Designing a nanobody against a bacterial methyltransferase domain protein

The surface this nanobody covers on its target, a bacterial methyltransferase domain protein, is made of a short helix, the strands beside it and a nearby loop. Hydrophobic side chains lie among charged ones, and a strand offers backbone groups for hydrogen bonding. All the structures and binding outcomes here are computational predictions, and none has been measured.

The target sequence: MPATPILSDTFDAILCIHVLEHIQEDRKAIHELYRILKPGGWAGISVPIRLDQKTYEDPSITLPEERERAFGETVHVRYYGYDLVDRLSEAGFHVQMYPGKEVDELSRQKYGLRDDENIFYCTKC

The starting nanobody: QVQLQESGGGLVQPGGSLRLSCAASGDISSTDNLGWYRQSPGKQRELVATIFPKGSTLHVYSVKGRFTISRENAKNAWYLQMNSLKPEDTGVYYCHAVSESDSSSWGQGTQVTVSS

Folding the sequences together gives this model.
């Protein structure tokens, strides 16, 4: 997510669902999410992730078919691992994981989440 | 290859506490991610908590305010303090370490049973 014209400390809450895996400079996008949230605000982040591995990314992989093999989808530029939490924490977030199976049915429908999608609940203090 | 061994599991009543310990047979790098996973009957192994090199932590939301992960690098050990235990916390708990080179190590597991 490129730098936005949005002022710092603007939003109480942000949902960032299936976005970061498309962004080459995801750390910049994460810092922007942190910047535009108010103190006490939160971001809900969901991406395809393998929590037992580090993030796999290779900028030289640009062809859709190669991306699908490497990252699971033709338009993804990485397959996140547990170090997504490092990237979120480095921006200043306190991070908790909300397993998809524990998300109530109304919230899951409201945000278009599947049963097994984890949500990273990221708070700005 | 590092070997991991859990201890501190057991049977407790709802509302009770347990402290899990993971001891590593070799040096754990200060750059390693150290964690705890659990597997409930009939379910897949799931993350409970991770502590990262810079001291930040991740806890699954269901243990918010009840569980605390910590690490003691000098002892090659890390811990899960589990308070206010609930029946849904029942499962086999595994410690886990991942190096910067993506070398993953798992413990053998320790049973935690929360039942009245």
């Amino acid at each position: 997510m490129p730098a936005t014209p949005i002022l710092s400390d603007t939003f109480d809450a942000i949902l960032c669902i299936h976005v970061l895996e498309h962004i080459q400079e995801d750390r910049k996008a994460i810092h922007e999410l942190y910047r535009i949230l108010k103190p006490g605000g939160w971001a809900g982040i969901s991406v395809p992730i393998r929590l037992d591995q580090k993030t796999y990314e290779d900028p030289s992989i640009t062809l859709p078919e190669e991306r699908e093999r490497a990252f699971g989808e033709t338009v993804h530029v990485r397959y996140y691992g547990y170090d997504l939490v490092d990237r979120l924490s480095e921006a200043g977030f306190h991070v908790q994981m909300y397993p998809g199976k524990e998300v109530d049915e109304l919230s899951r429908q409201k945000y278009g989440l599947r049963d097994d999608e984890n949500i990273f609940y990221c708070t700005k203090c | 290859q590092v070997q991991l061994q859990e201890s501190g599991g057991g049977l407790v009543q709802p509302g009770g506490s347990l402290r899990l310990s993971c001891a590593a047979s070799g040096d754990i790098s200060s750059t390693d991610n150290l964690g705890w996973y659990r597997q409930s009957p009939g379910k897949q192994r799931e993350l409970v908590a991770t502590i990262f090199p810079k001291g930040s932590t991740l806890h699954v939301y269901s243990v918010k305010g009840r569980f605390t992960i910590s690490r003691e690098n000098a002892k090659n050990a890390w811990y899960l303090q589990m308070n206010s235990l609930k029946p849904e916390d029942t499962g086999v708990y595994y410690c886990h370490a991942v190096s910067e080179s993506d070398s993953s190590s798992w413990g053998q597991g320790t049973q935690v049973t929360v039942s009245s």

Residues are numbered sequentially along each chain, without an antibody numbering scheme. At the start, the binder's H59 and Y61 form backbone hydrogen bonds with the target's M97, while its CDR1 and CDR3 loops meet the target's Y82. Each mutant is made from the working design, the best so far, and compared with it. Mutations are always in the binder.

What happens with S56Q in CDR2 and V98I in CDR3, which enlarge both side chains?

Result: The mutant is predicted to bind worse. The binder's S56 only grazes the target's D86 and S89, while its V98 rests against the target's Y82. The model cannot place the mutant reliably, so there are no new contacts to inspect. Crowding is possible at either site, and neither mutation can be singled out. The starting nanobody remains the working design.

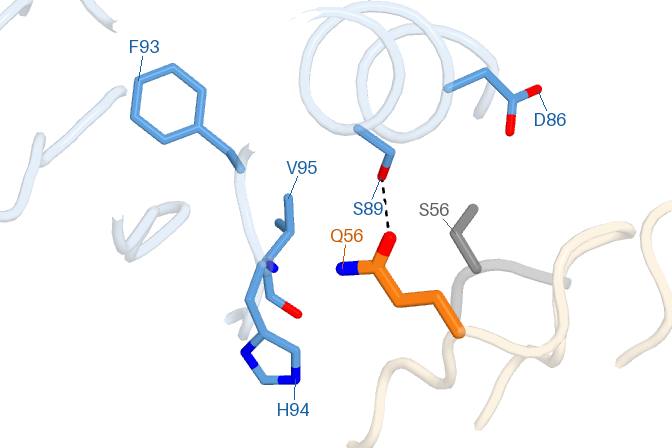
S56Q near the target's D86, S89 and V95, with the old side chain in gray, the new one in orange and target residues in blue. In every panel, a dashed line is a polar contact in that particular model; the discussion ignores those that don't recur across predictions.

How does the binder respond to L58G, which removes a CDR2 side chain?

Result: Computed binding goes down. The binder's L58 lies against the target's V85, V95, Q96, M97 and F120, a largely hydrophobic patch where helix meets strands. No dependable pose emerges with glycine, which presumably leaves that patch uncovered and makes the backbone more flexible. Leucine stays.

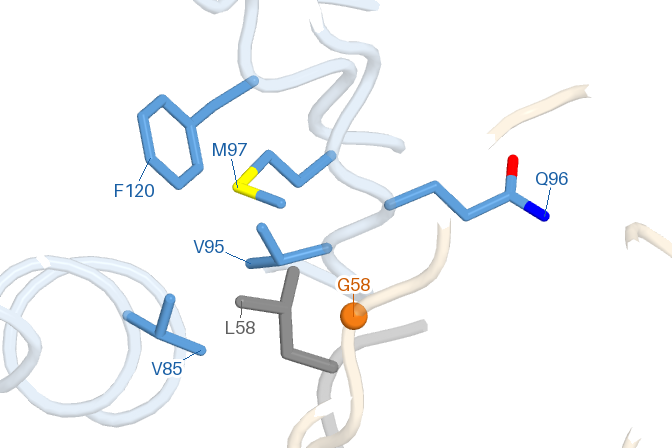
L58G with the target's V85, V95, Q96, M97 and F120.

What about L58I, which swaps leucine for its isomer?

Result: This mutant is less likely to bind, by the model, and its placement is uncertain. Isoleucine matches leucine in size and hydrophobicity but branches one carbon nearer the backbone. The patch around the target's V95 and F120 therefore seems sensitive to shape as well as chemistry. The mutation is dropped.

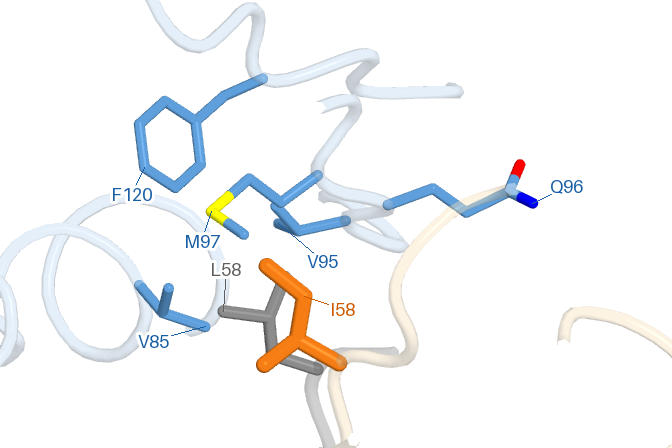
L58I beside the target's V85, V95, M97 and F120.

Elsewhere in CDR2, what does F52D do by exchanging an aromatic ring for an acid?

Result: The mutation is predicted to impair binding. The binder's F52 leans on the target's V85, and the aspartate version has no trustworthy pose. A likely explanation is that it gives up that hydrophobic contact while bringing a negative charge close to the target's D86. The working design is unchanged.

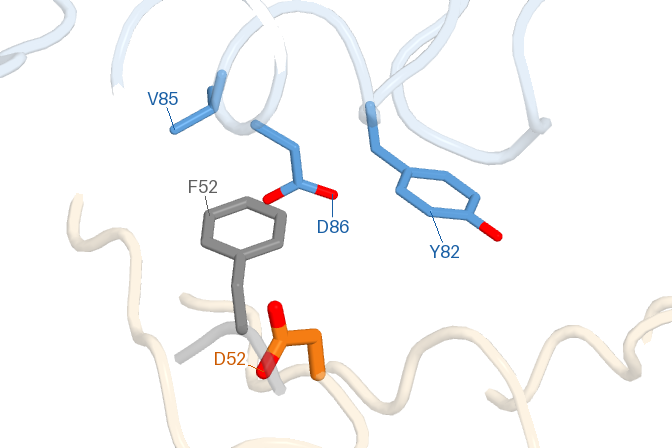
F52D with the target's Y82, V85 and D86.

Suppose CDR2 receives two aliphatic side chains, through F52I and T57L. How does that mutant fare?

Result: Computed binding falls. Beforehand, the binder's F52 contacts the target's V85, and its T57 just brushes the target's V95. Afterwards the model settles on no convincing arrangement. The contacts do not explain the loss, and this comparison cannot assign it to either mutation. The pair is set aside.

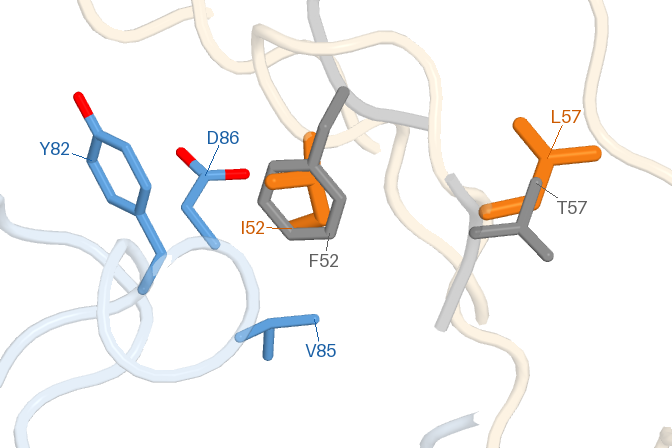
The F52I and T57L mutant near the target's Y82, V85 and D86.

What is the effect of S56G, which takes a small side chain out of CDR2?

Result: The mutant is predicted to bind worse. The binder's S56 has only marginal contact with the target's D86 and S89, yet with glycine the complex cannot be modelled with confidence. The serine hydroxyl may matter more than that light contact suggests, or glycine may loosen the loop. Serine is retained.

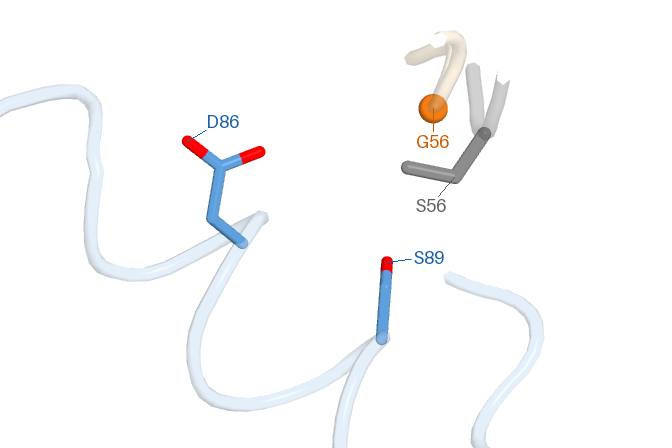
S56G next to the target's D86 and S89.

Where does L58V, a hydrophobic side chain one carbon smaller, leave the binder?

Result: It is less likely to bind, by the model, and has no reliable position on the target. Valine branches near the backbone, as isoleucine does, and is shorter than leucine. It probably cannot cover the span from the target's V85 to M97 and F120. The starting sequence is still the working design.

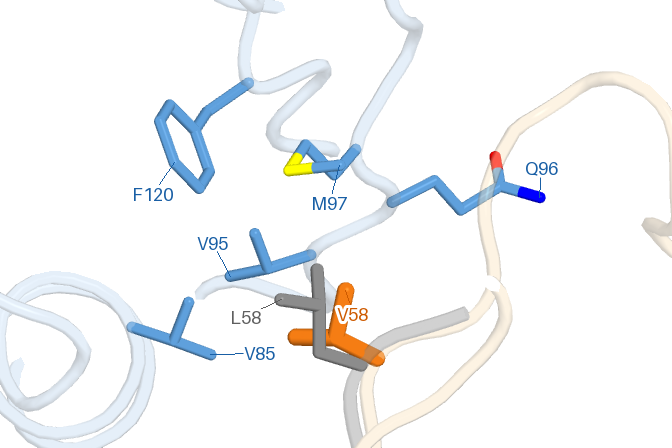
L58V among the target's V85, V95, Q96, M97 and F120.

What follows from combining N33M in CDR1 with K54S in CDR2?

Result: Computed binding goes up. The binder's N33 contacts the target's Y82, and the longer, nonpolar M33 keeps that contact while reaching the target's loop at L51 and D52. The binder's K54 scarcely meets the target's E90, whereas S54 makes a hydrogen bond to the target's D86. The binder's P53 also settles against the target's Y82, and its Y61 against the target's Y121.

Both substitutions make chemical sense, since methionine can mold itself to a ring and a leucine, and a hydroxyl suits a carboxylate. Their separate contributions are unknown. Both are carried into the new working design.

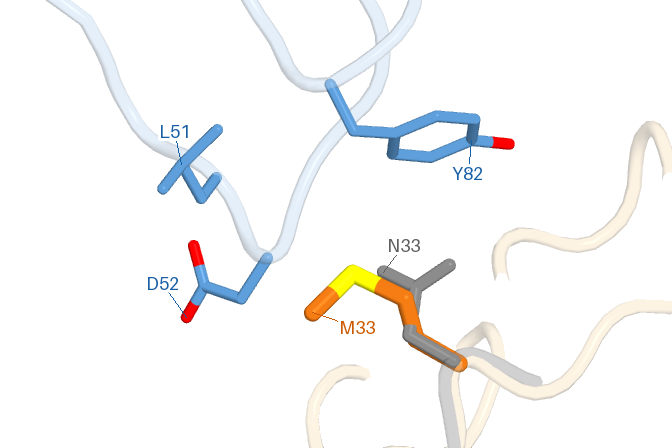
N33M with the target's L51, D52 and Y82, the old binder superimposed on the new pose.

With M33 and S54 in place, what does F52I do on its own?

Result: The mutant is predicted to bind far better. In this background the binder's F52 lies against the target's Y82 and V85, and I52 has the same partners, so the contacts alone do not account for the gain. Perhaps a more compact side chain fits beside the helix more comfortably than a rigid ring.

The earlier mutant containing F52I also carried T57L and lacked M33 and S54, and either difference could explain its opposite outcome. I52 joins the working design.

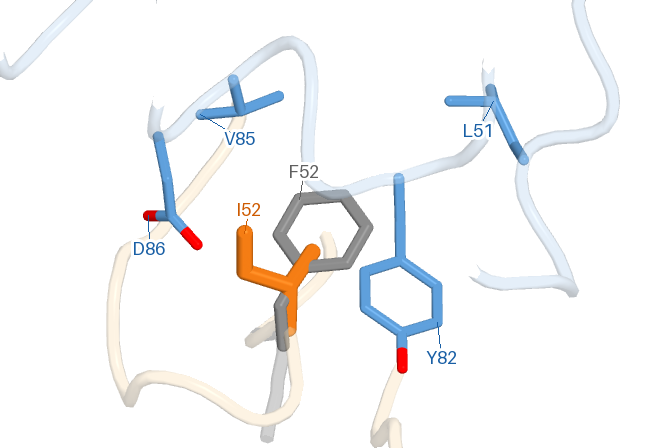
F52I with the target's L51, Y82, V85 and D86.

How do M33W in CDR1 and S54R in CDR2, both larger residues, perform together?

Result: Computed binding drops sharply. In the working design, the binder's M33 touches the target's L51 and Y82, and its S54 hydrogen-bonds to the target's D86. The mutant yields no credible pose. Arginine could in principle pair with aspartate, but it may be too long here, or tryptophan may be too bulky beside the tyrosine. The two effects cannot be separated, and neither mutation is kept.

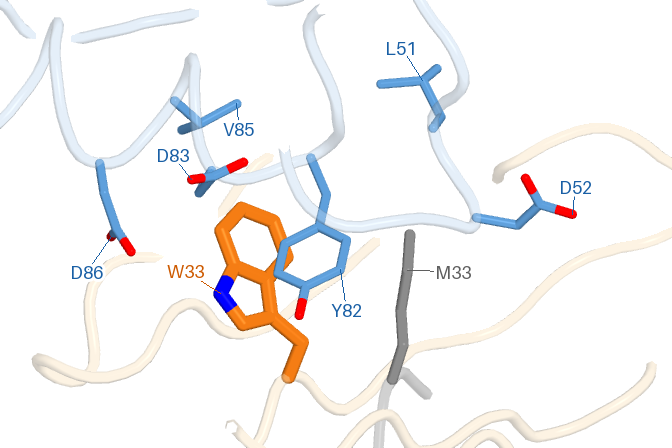
M33W with the target's L51, D52, Y82 and D86.

Over in CDR3, what does S104H change?

Result: Predicted binding stays about the same. The binder's S104 has no consistent partner, while H104 reaches the target's D52. That added contact lies at the edge of the interface, where it may bury too little surface to matter. The working design keeps serine.

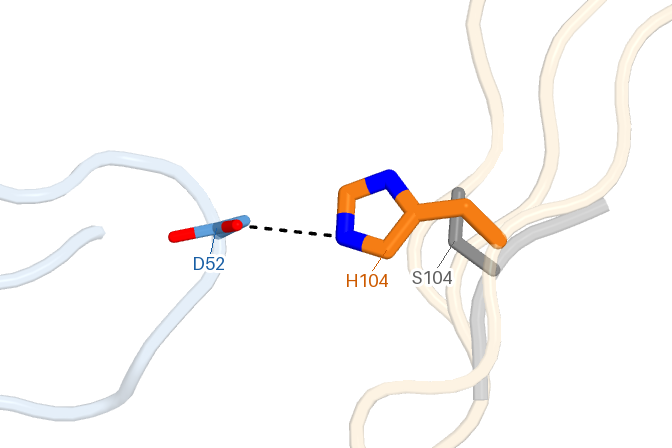
S104H and the target's D52.

What if L58F presents an aromatic ring from CDR2?

Result: The mutant is far less likely to bind, by the model. Leucine's fit against the target's V85, V95, Q96, M97 and F120 gives way to a complex that cannot be predicted with any assurance. The ring is probably too broad for the space. With smaller, differently branched and larger replacements all predicted to do worse, the patch appears closely matched to leucine, which stays.

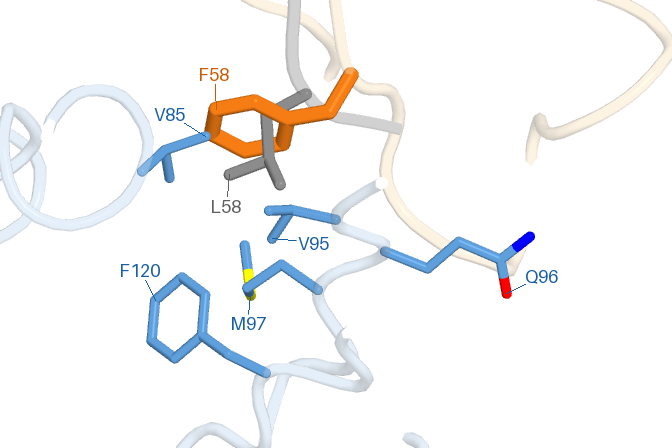
L58F with the target's V85, V95, Q96, M97 and F120.

How does I52K, which puts a positive charge in CDR2, affect the complex?

Result: It is predicted to impair binding severely. The binder's I52 sits against the target's Y82 and V85. K52 instead forms a salt bridge with the target's D86, and the whole binder shifts. Its D32 now hydrogen-bonds to the target's Y82, its Y37 hydrogen-bonds to the backbone of the target's L51, and its L47 touches that same leucine.

Meanwhile the binder's M33 loses the target's L51, its P53 loses the target's Y82, and its S54 no longer bonds to the target's D86. The salt bridge apparently cannot make up for the disturbed fit. Isoleucine remains in the working design.

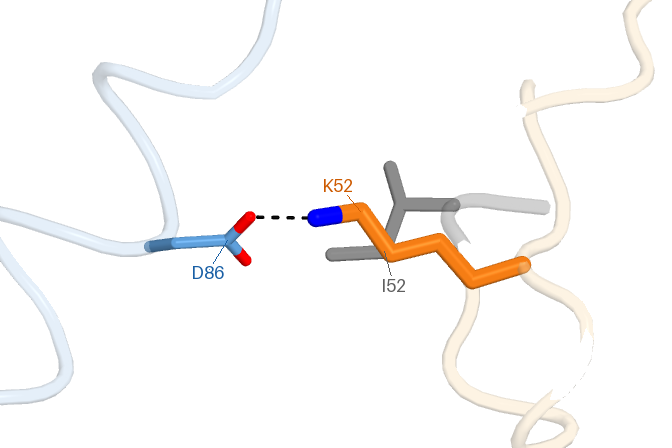
I52K and the target's D86, with the old binder overlaid on the new pose.

And what about I52N, a neutral amide at the same position?

Result: The mutant is predicted to bind better. The binder's N52 gives up isoleucine's contact with the target's V85, but lies against the target's Y82 and D86, hydrogen-bonding to the backbone of the tyrosine and to the aspartate. In CDR3, the binder's V98 gains contact with the target's D52, and its D102 meets the target's Q53 and hydrogen-bonds to the backbone of the target's K54. The binder's M33 and P53 lose their contacts with the target's L51 and Y82, respectively.

This site seems to suit a compact, uncharged side chain, especially one that donates hydrogen bonds. The similarly shaped aspartate, tried in the starting background, cannot normally donate them and would repel the target's D86. N52 is carried forward.

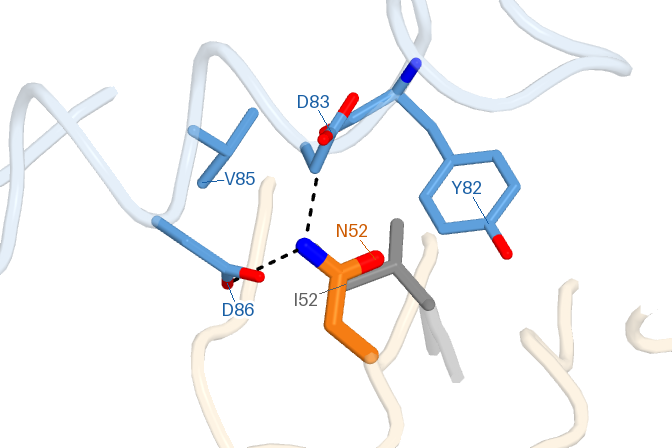
I52N with the target's Y82, D83, V85 and D86.

What does S56R do by placing a long, positive side chain in CDR2?

Result: Computed binding goes down steeply. In the working design, the binder's S56 nestles against the target's D86 and hydrogen-bonds to it. R56 makes a salt bridge there and reaches the target's S89. The binder's S62 gains hydrogen bonds to the target's E102, its E46 moves away from that like charge, and its H96 touches the target's D52.

However, the binder's N52 loses both its packing and its hydrogen bond with the target's Y82. Arginine plausibly disturbs the close fit of CDR2 against the helix, at a cost greater than these gains. Serine stays.

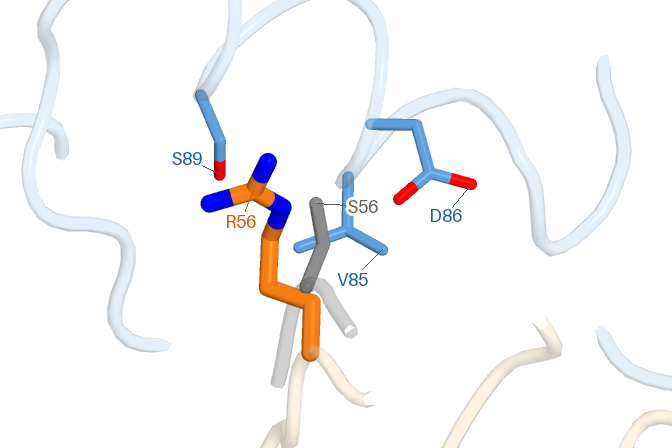
S56R beside the target's V85, D86 and S89.

The best design overall is the working design produced by I52N, which differs from the start by N33M, F52N and K54S. It is predicted to bind far better than the starting nanobody, and its interface is modelled with confidence.

Its sequence: QVQLQESGGGLVQPGGSLRLSCAASGDISSTDMLGWYRQSPGKQRELVATINPSGSTLHVYSVKGRFTISRENAKNAWYLQMNSLKPEDTGVYYCHAVSESDSSSWGQGTQVTVSS

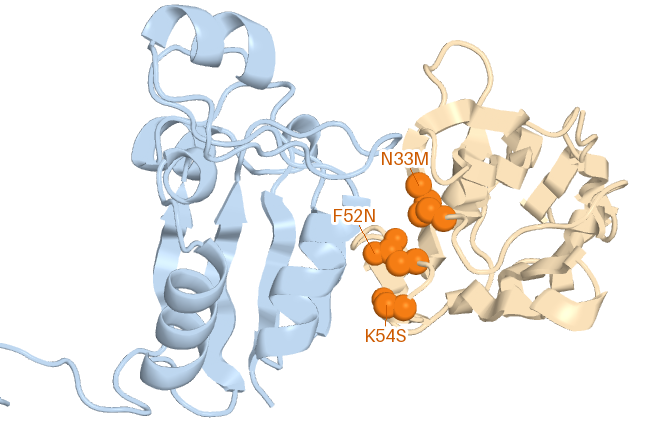
The whole final complex, with the target in pale blue, the binder in pale orange and the side chains that differ from the start as orange spheres.

So what does this target want from a binder? The predictions favor leucine at binder position 58, filling the patch formed by the target's V85, V95, Q96, M97 and F120. Next to it, the binder's H59 and Y61 keep their backbone hydrogen bonds to the target's M97, and the Y61 ring lies against the target's Q96, Y98 and Y121.

At the helix, they favor small, neutral hydrogen-bond donors around the target's D86: asparagine at binder position 52 and serine at 54 and 56. The binder's M33 covers the target's Y82, though its benefit is seen only together with S54. CDR3 completes the interface along the target's loop from D52 to K54.

The predictions argue against replacing the binder's L58 even with similar hydrophobic residues, against glycine at 56, against either charge at 52, and against enlarging 33 and 54 together. They also disfavor reaching for the target's D86 with lysine at 52 or arginine at 56, since each forms its salt bridge while the neighboring contacts suffer.